# Reworking a nanobody against a YlxR family protein

The target is a YlxR family protein from Actinomycetes, and the sequence shown may be only one domain of it. The binder is a nanobody, a single antibody domain of 121 residues that usually meets its target through three loops, CDR1, CDR2 and CDR3.

Target sequence: MAHRPESPVRPDDVPSPGPVRTCIGCRARVTKSELLRVTAGSGPDGRPAVVPDPDGTAPGRGAHLHPTTGCYDLAVRRKAFSRALRISPGAGGVSSAPVGEYVASRAAAAPHEPSDPTDPLNRDWSNSS

Starting binder sequence: QVQLQESGGGLVQAGGSLRLSCAASRSNGTGFAMNWYRQPPGMQRELVATIFSTGDTLYADSVKGRFTISRDRARNTVYLQMNSLKPEDTGVYYCNAIQHTLERNKDVNYWGQGTQVTVSS

The two are predicted to dock like this:
Amino acid sequence: MAHRPESPVRPDDVPSPGPVRTCIGCRARVTKSELLRVTAGSGPDGRPAVVPDPDGTAPGRGAHLHPTTGCYDLAVRRKAFSRALRISPGAGGVSSAPVGEYVASRAAAAPHEPSDPTDPLNRDWSNSS
Amino acid sequence: QVQLQESGGGLVQAGGSLRLSCAASRSNGTGFAMNWYRQPPGMQRELVATIFSTGDTLYADSVKGRFTISRDRARNTVYLQMNSLKPEDTGVYYCNAIQHTLERNKDVNYWGQGTQVTVSS
């Protein structure tokens, strides 16, 4: 059960959209609903791994990550998965590839920022035909 | 402030091969996660392959075993080797770089202009 801070009784307050968590990749504090929960589990070959938990139902310690290849890459470089989940990194380590595959596969539509001048979908198409 | 330029697209028969290139404008551009996306005709843009800063790679299921992403740090270039091409691989292929910005602790996306790949039956 999520603990909610006591809201002050003020007529102009808007309730928070939900609990805040830190992305272990970029370290931004955002609403938990923007993040993917990850946990220790088994990879597709049955060996120990860090696995996605998009429903938030897996037991045990979890960590949170923006579901993007960039934040995944940062988390790997910073060894954030093993640290946040308290997993022994051993010589073989514990693979986070299932999380990488999840974020890469689940970005079925490429990120599109309407203000991003480098995204081809934002180009002036009147000159392209 | 990374500029990306794709090349290597073209017309090829089914079963053929192409190699796409994505040149980055900065010498440290290979310190990012680099992605290839494709936009099939009339469809949404979809992820094809990723190479992470560690050198690890990931592929969409539809291209596993046929496509290989690689990086040449000396040339600041990422490649997509596409073998055993099928008509469903037809589309505009886009290179994408994701850069972490320390000021905001947030990813920034950069896109290339795209290169057309057409696979005829």

Residues are numbered sequentially along each chain, not by an antibody scheme.

## The site and the starting point

The site is mostly helical. One stretch of the target runs from Thr69 to Arg77 and offers a mixture of surfaces: the exposed backbone of Gly70, the ring of Tyr72, the negative charge of Asp73, the greasy Val76 and the positive charge of Arg77. A second helical stretch, from Ala97 to Ala108, is lined with small residues. Cys26 and a loop that includes Thr118 and Asp119 lie at the edges.

Every structure and every effect on binding described here was computed; nothing was measured at the bench. The model did not settle on a reliable bound arrangement for the starting binder, so its contacts could not be assigned. At each step, mutations were made in the parent sequence, the best-ranked design so far.

## Step 1: H100F

His100 sits in the binder's CDR3. This mutation exchanged its polar, aromatic ring for the purely hydrophobic ring of phenylalanine. What His100 touched at this stage was unknown.

The variant ranked worse in the model, and the parent sequence was kept. Phe100 had no dependable placement either, so contacts cannot explain the result.

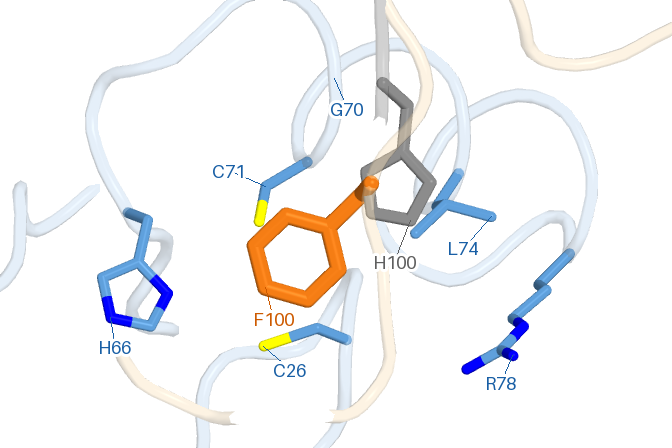
Close-up of H100F with target residues Cys26, His66, Gly70, Cys71, Leu74 and Arg78; the old side chain is gray, the new one orange and the target's residues blue. In every panel, a dashed line is a polar contact in that particular model; the text follows the consensus of the predictions, so the two can differ.

## Step 2: T54N

Thr54 lies in CDR2, and its contacts were also unknown. The mutation replaced its hydroxyl group with the amide of asparagine, a side chain of similar size.

T54N was predicted to be a far stronger binder, and it became the new parent sequence. The model now gave a confident arrangement in which the binder's Asn54 rested against the target's Val76. That one contact seems too modest to account for so large a gain.

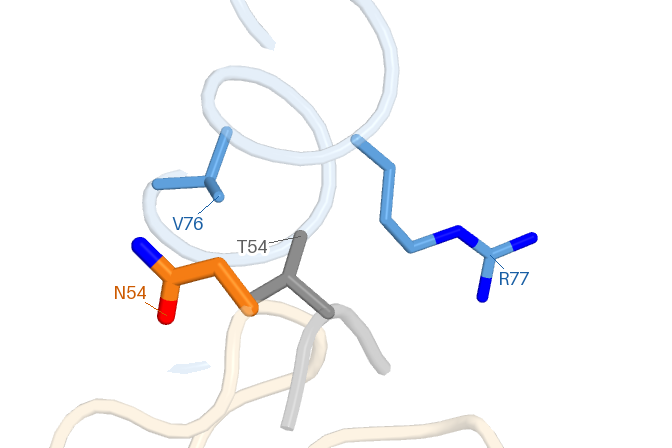
Close-up of T54N with target residues Val76 and Arg77.

## Step 3: A33V/D56L

In the new parent sequence, the backbone of Ala33 in CDR1 hydrogen-bonded to the target's Asp73, and its small side chain lay against the same residue. Asp56, in CDR2, made only slight contact with the target's Tyr72 and Ala97. The first mutation added a little bulk, while the second swapped a charged side chain for a greasy one.

The pair was far less likely to bind, by the model, so the parent sequence stood. Neither new residue could be placed with confidence, and this step alone cannot say which mutation did the harm.

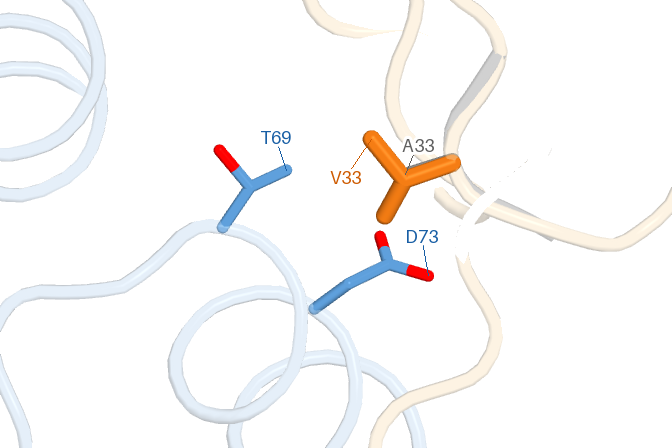
Close-up of A33V, laid onto the earlier design's pose, with target residues Thr69 and Asp73.

## Step 4: F52M/D107Q

Phe52 in CDR2 nestled against the target's Tyr72, Asp73 and Gly100. Asp107 in CDR3 used its side chain to hydrogen-bond to the backbone of Gly70. Methionine kept the first position hydrophobic but not aromatic; glutamine kept the second polar but not charged.

The double mutant ranked far worse in silico, and the parent sequence was retained. No reliable interface was modelled. Loss of the aromatic ring that faced Tyr72 may have contributed, though the two mutations cannot be separated.

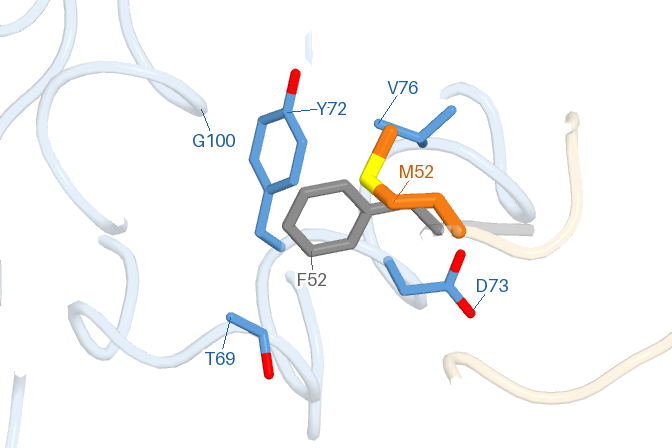
Close-up of F52M with target residues Thr69, Tyr72, Asp73, Val76 and Gly100.

## Step 5: D107S/Y110G

Asp107 was changed again, this time to the shorter, uncharged serine. Its partner mutation removed the whole side chain of Tyr110, a CDR3 residue that only grazed the target's Thr118.

Predicted affinity was far lower, and the parent sequence did not change. The model again gave no trustworthy placement for either residue. Serine may have been too short to replace aspartate's bond to the Gly70 backbone, but the loss of Tyr110 could also have mattered.

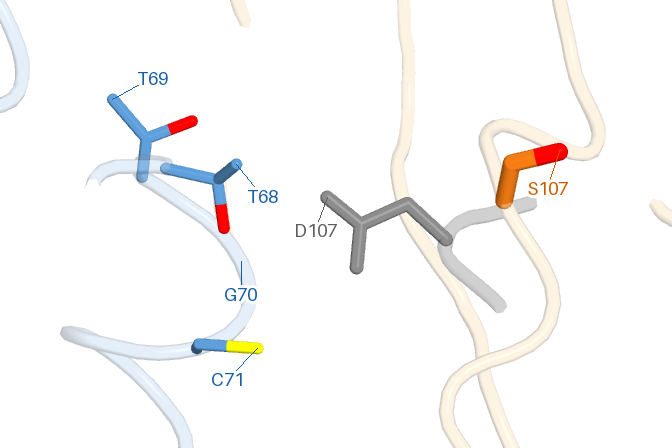
Close-up of D107S with target residues Thr68, Thr69, Gly70 and Cys71.

## Step 6: S53R/N54S

Ser53 in CDR2 was closely engaged: both its backbone and its side chain hydrogen-bonded to the target's Asp73, and it also lay against Arg77. Its neighbor Asn54 touched Val76. The mutations put a long, positively charged side chain at 53 and a small hydroxyl-bearing one at 54.

This variant underperformed the parent sequence in silico and was not carried forward. The binder adopted a different pose, in which Ser54 took over the former contacts of Ser53 with Asp73 and Arg77, while Arg53 made only slight contact with Asp73. The bulk of arginine may have forced this rearrangement.

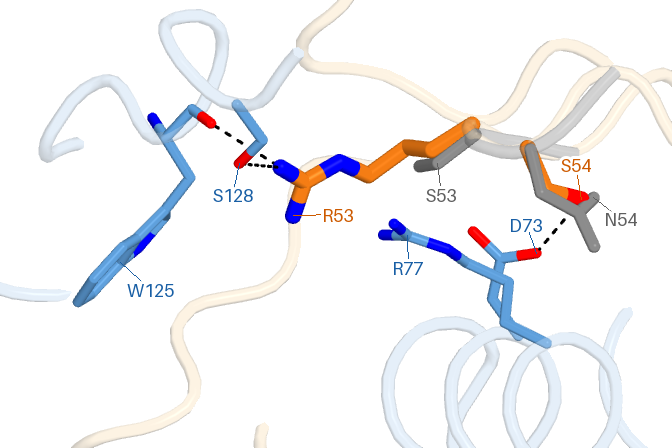
Close-up of S53R/N54S, with the old binder laid onto the new pose, and target residues Asp73, Arg77, Trp125 and Ser128.

## Step 7: F32Y/T101S

Phe32 in CDR1 lay against the target's Arg77. Thr101 in CDR3 had no lasting contact with the target. Both mutations were conservative: tyrosine adds a hydroxyl to the phenylalanine ring, and serine is threonine without a methyl group.

The pair ranked better by the model and became the parent sequence. Curiously, Tyr32 made only light contact with Asp73 and Arg77, and Ser101 still had no steady partner. The contacts therefore do not explain the gain, nor do they show which mutation produced it.

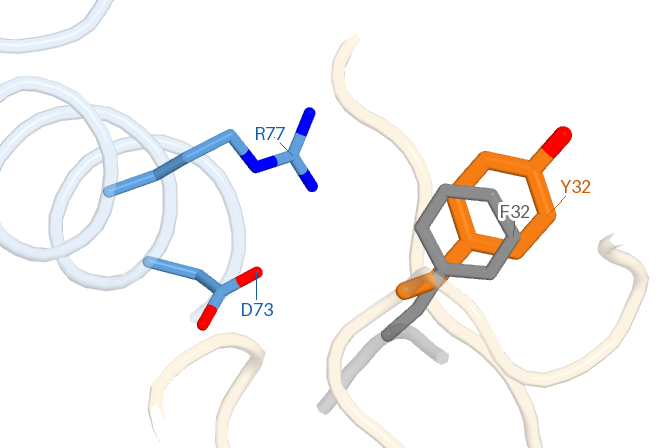
Close-up of F32Y with target residues Asp73 and Arg77.

## Step 8: G31E/S53Q

Gly31 in CDR1 hydrogen-bonded through its backbone to the target's Arg77. Ser53 kept its bonds to Asp73 and now also hydrogen-bonded to Arg77. Glutamate brought a negative charge to position 31, and glutamine a longer, polar side chain to 53.

The double mutant was expected to be a far weaker binder, and the parent sequence remained in place. No confident interface was found. Glutamine may simply have been too large for the place serine occupied, although the contribution of Glu31 is unknown.

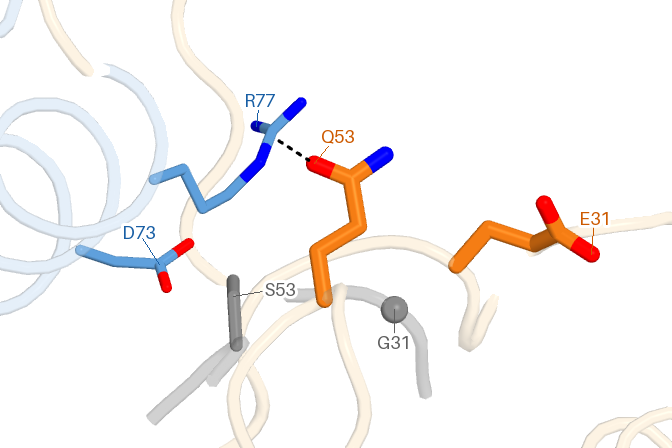
Close-up of S53Q/G31E with target residues Asp73 and Arg77.

## Step 9: A33V

Here the valine mutation at position 33 returned without D56L. As before, Ala33 bonded through its backbone to the target's Asp73 and lay against it.

The variant ranked about level with the parent sequence, which was kept. Val33 touched both Thr69 and Asp73, but the backbone hydrogen bond was no longer seen. Added hydrophobic contact may have offset that loss. The result casts suspicion on D56L in the earlier pair, with the caution that the parent sequence had changed in between.

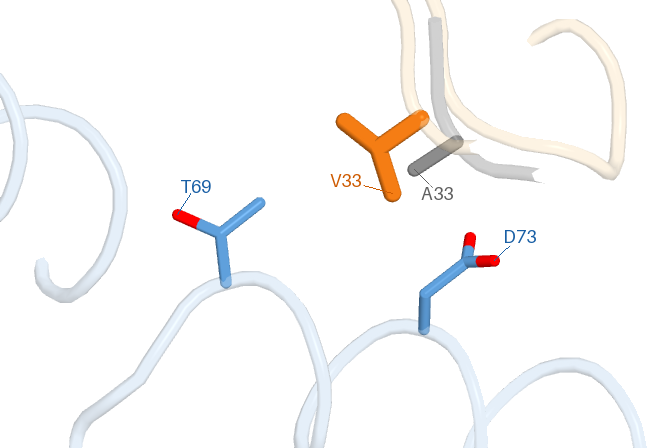
Close-up of A33V with target residues Thr69 and Asp73.

## Step 10: S53A/L102V

Ser53 still held Asp73 and Arg77. Leu102 in CDR3 rested against the target's Cys26. Alanine removed the serine hydroxyl, and valine shortened the hydrophobic side chain at 102.

Predicted affinity fell by a large margin, leaving the parent sequence as it was. Neither residue had a dependable position in the model. Alanine cannot form the side-chain hydrogen bonds that serine made, which may be part of the reason, but L102V was not tested separately.

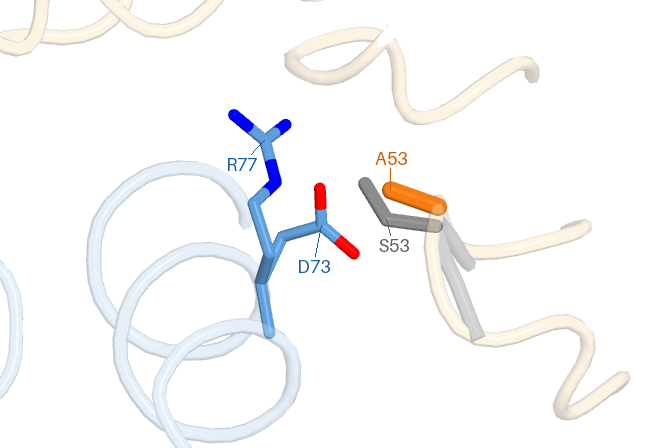
Close-up of S53A, laid onto the earlier design's pose, with target residues Asp73 and Arg77.

## Step 11: I98R/D107L

Ile98 in CDR3 sat against the target's Thr69, and Asp107 still hydrogen-bonded to the Gly70 backbone. The mutations put a charge where there had been a greasy side chain, and a greasy side chain where there had been a charge.

The model ranked the variant far worse, so the parent sequence was retained. It offered no reliable interface. Leucine's side chain cannot hydrogen-bond to Gly70, a likely cost, but the share due to Arg98 is unresolved.

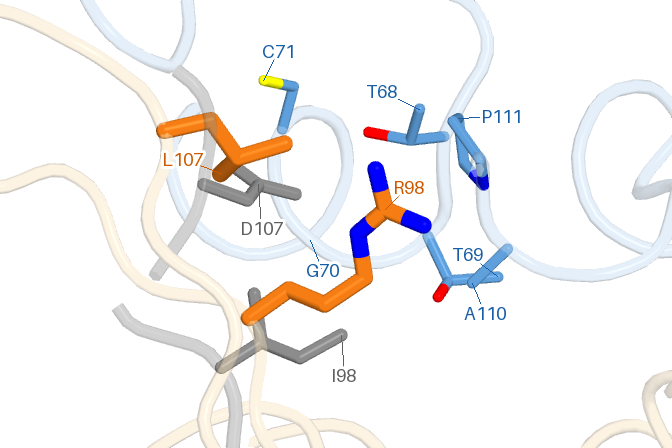
Close-up of D107L/I98R with target residues Thr68, Thr69, Gly70, Cys71, Ala110 and Pro111.

## Step 12: H100Y/D107E

His100 could now be seen among the target's Cys26, Gly70, Cys71 and Leu74. Tyrosine offered it a larger aromatic replacement. At 107, glutamate preserved the negative charge of aspartate on a longer side chain.

Even so, this pair was predicted to bind far more weakly, and the parent sequence stood. Glu107 kept the bond to the Gly70 backbone and gained another to Thr68, while Tyr100 lost only its contact with Gly70. The pose shifted, however. The binder's Arg45 lost its salt bridge with Asp119 and its contact with Leu121, and Leu102 came away from Cys26. The extra size of the new side chains may have caused that shift.

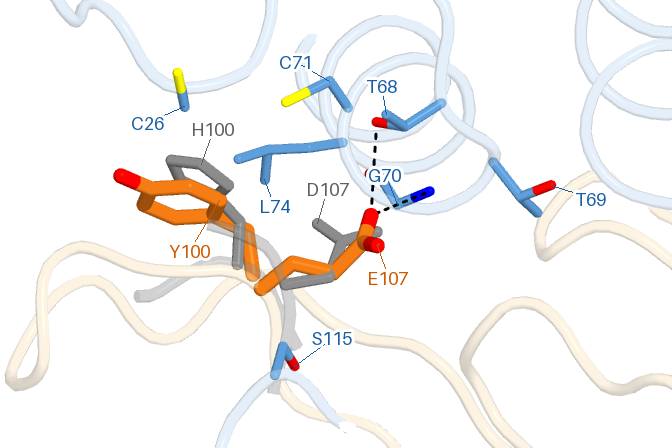
Close-up of H100Y/D107E with target residues Cys26, Thr68, Thr69, Gly70, Cys71, Leu74 and Ser115.

## Step 13: D107F

This mutation tested position 107 by itself, replacing the aspartate that bonded to the Gly70 backbone with a large, uncharged aromatic residue.

The outcome was a far lower predicted ranking, and the parent sequence was unchanged. The model could not place Phe107 confidently. With no second mutation to share the blame, the loss belongs to this substitution; phenylalanine's side chain cannot make the hydrogen bond, which probably contributed.

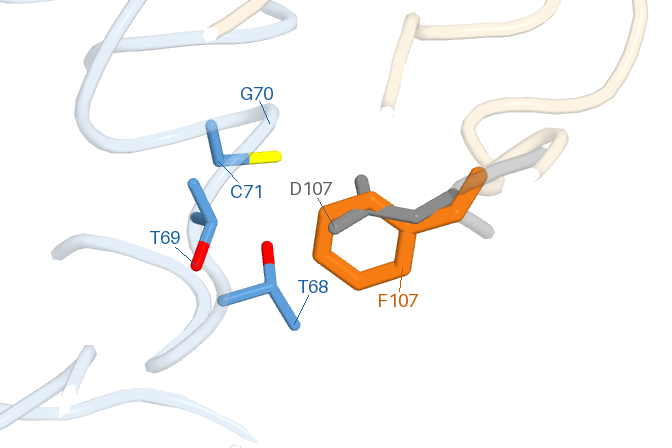
Close-up of D107F, laid onto the earlier design's pose, with target residues Thr68, Thr69, Gly70 and Cys71.

## Step 14: S53W/D107R

Two hydrogen-bonding positions changed together. Ser53, held to Asp73 and Arg77, became the very bulky tryptophan, and Asp107, bound to the Gly70 backbone, became arginine, which reversed its charge.

By the model, the variant was much less likely to bind, and it was set aside. No trustworthy contacts emerged for either residue. Tryptophan's bulk is a plausible problem where a small serine had fitted, but the effects cannot be divided.

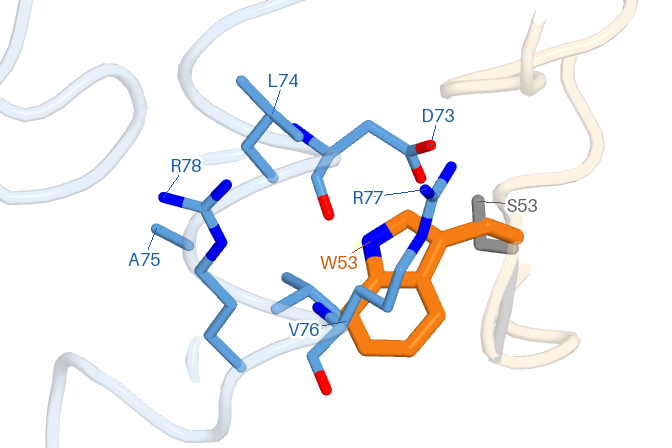
Close-up of S53W, laid onto the earlier design's pose, with target residues Asp73, Leu74, Ala75, Val76, Arg77 and Arg78.

## Step 15: A33K/S53R

Ala33 and Ser53 both engaged the target's Asp73, and Ser53 also met Arg77. Each was replaced by a long, positively charged residue, which might look attractive beside a negative aspartate.

The double mutant nevertheless ranked far worse in silico, and the parent sequence was kept. The model found no confident arrangement. Size may have outweighed any benefit from charge, since both mutations put long side chains where small ones had fitted.

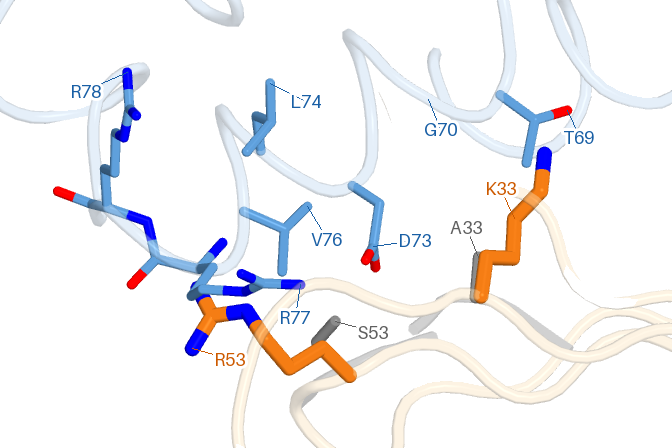
Close-up of S53R/A33K, laid onto the earlier design's pose, with target residues Thr69, Gly70, Asp73, Leu74, Val76, Arg77 and Arg78.

## Step 16: F52N/N54W

Phe52 lay against the target's Tyr72 and Gly100, and Asn54 against Val76. The mutations made position 52 small and polar, and position 54 large and aromatic.

Predicted binding was far weaker, so the parent sequence survived again. Neither residue was placed reliably. Asparagine lacks the hydrophobic ring that Phe52 had offered Tyr72, a probable cost, though Trp54 may have done damage too.

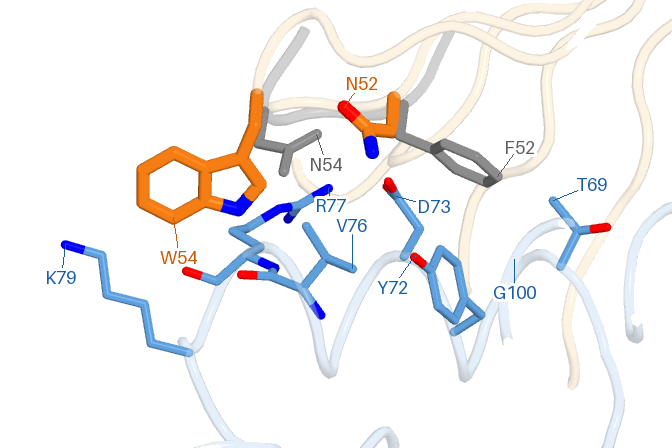
Close-up of N54W/F52N, laid onto the earlier design's pose, with target residues Thr69, Tyr72, Asp73, Val76, Arg77, Lys79 and Gly100.

## Step 17: G31D/L58V

Gly31 hydrogen-bonded through its backbone to the target's Arg77. Leu58 in CDR2 lay against Gly100 and Glu101. Aspartate added a negative charge at 31, and valine trimmed the hydrophobic side chain at 58.

This pair outperformed the parent sequence in silico and replaced it. Asp31 had no steady contact with the target, while Val58 touched Glu101 and Ala104. The smaller valine may have suited the small Ala104 better, but the credit cannot be assigned to either mutation.

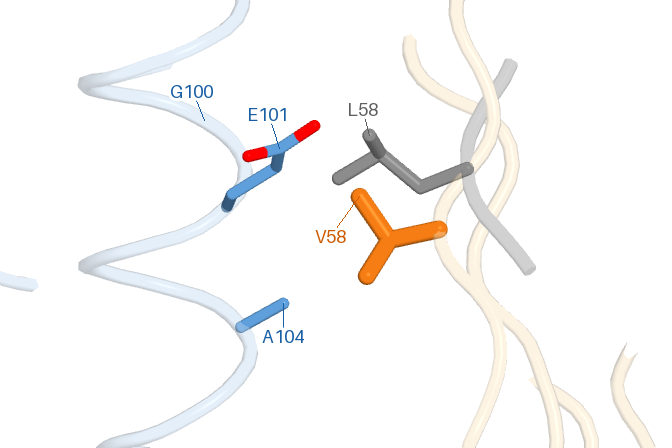
Close-up of L58V with target residues Gly100, Glu101 and Ala104.

## The final design

The best design was the product of Step 17. It carried T54N, F32Y, T101S, G31D and L58V, ranked far better than the starting binder by the model, and had a confident predicted interface.

Final binder sequence: QVQLQESGGGLVQAGGSLRLSCAASRSNGTDYAMNWYRQPPGMQRELVATIFSNGDTVYADSVKGRFTISRDRARNTVYLQMNSLKPEDTGVYYCNAIQHSLERNKDVNYWGQGTQVTVSS

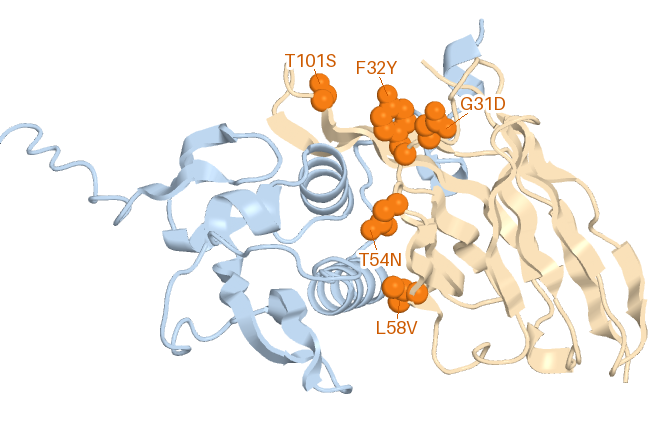
The whole final complex, with the target pale blue, the binder pale orange and the side chains that differ from the start shown as orange spheres.

## What this target wants from a binder

The predictions favored a small, hydroxyl-bearing residue at position 53, where serine met the target's Asp73 and Arg77. Arginine, glutamine, alanine and tryptophan all appeared in lower-ranked variants, although always beside another mutation. Position 33 also seemed to want a small residue: valine was tolerated, whereas lysine appeared only in a failed pair.

Aspartate was favored at 107, where its side chain bonded to the backbone of Gly70. Phenylalanine was predicted to be far worse by itself, and five other replacements fared no better in company. Glutamate kept the bond yet still ranked far worse alongside H100Y, so charge and that bond may not be enough.

Hydrophobic contact mattered around these polar anchors. Phe52 met Thr69, Tyr72, Gly100 and Val103 in the final model, and both non-aromatic replacements came in much weaker pairs. Ile98 against Thr69 and Leu102 against Cys26 look worth keeping, on thinner evidence. Histidine was the best residue tried at 100, and asparagine clearly surpassed threonine at 54.

Tyr32, Asp31 and Val58 belonged to improved pairs, so their separate worth is uncertain. The framework residues Arg45, Leu47, Tyr94 and Trp111 also touched the target and were never mutated; Arg45 formed a salt bridge with Asp119.

The predictions advise against bulk at 53, against giving up aspartate at 107 and, more tentatively, against a greasy residue at 56. They favor small, polar CDR2 and CDR1 contacts around Asp73, flanked by well-fitted hydrophobic ones.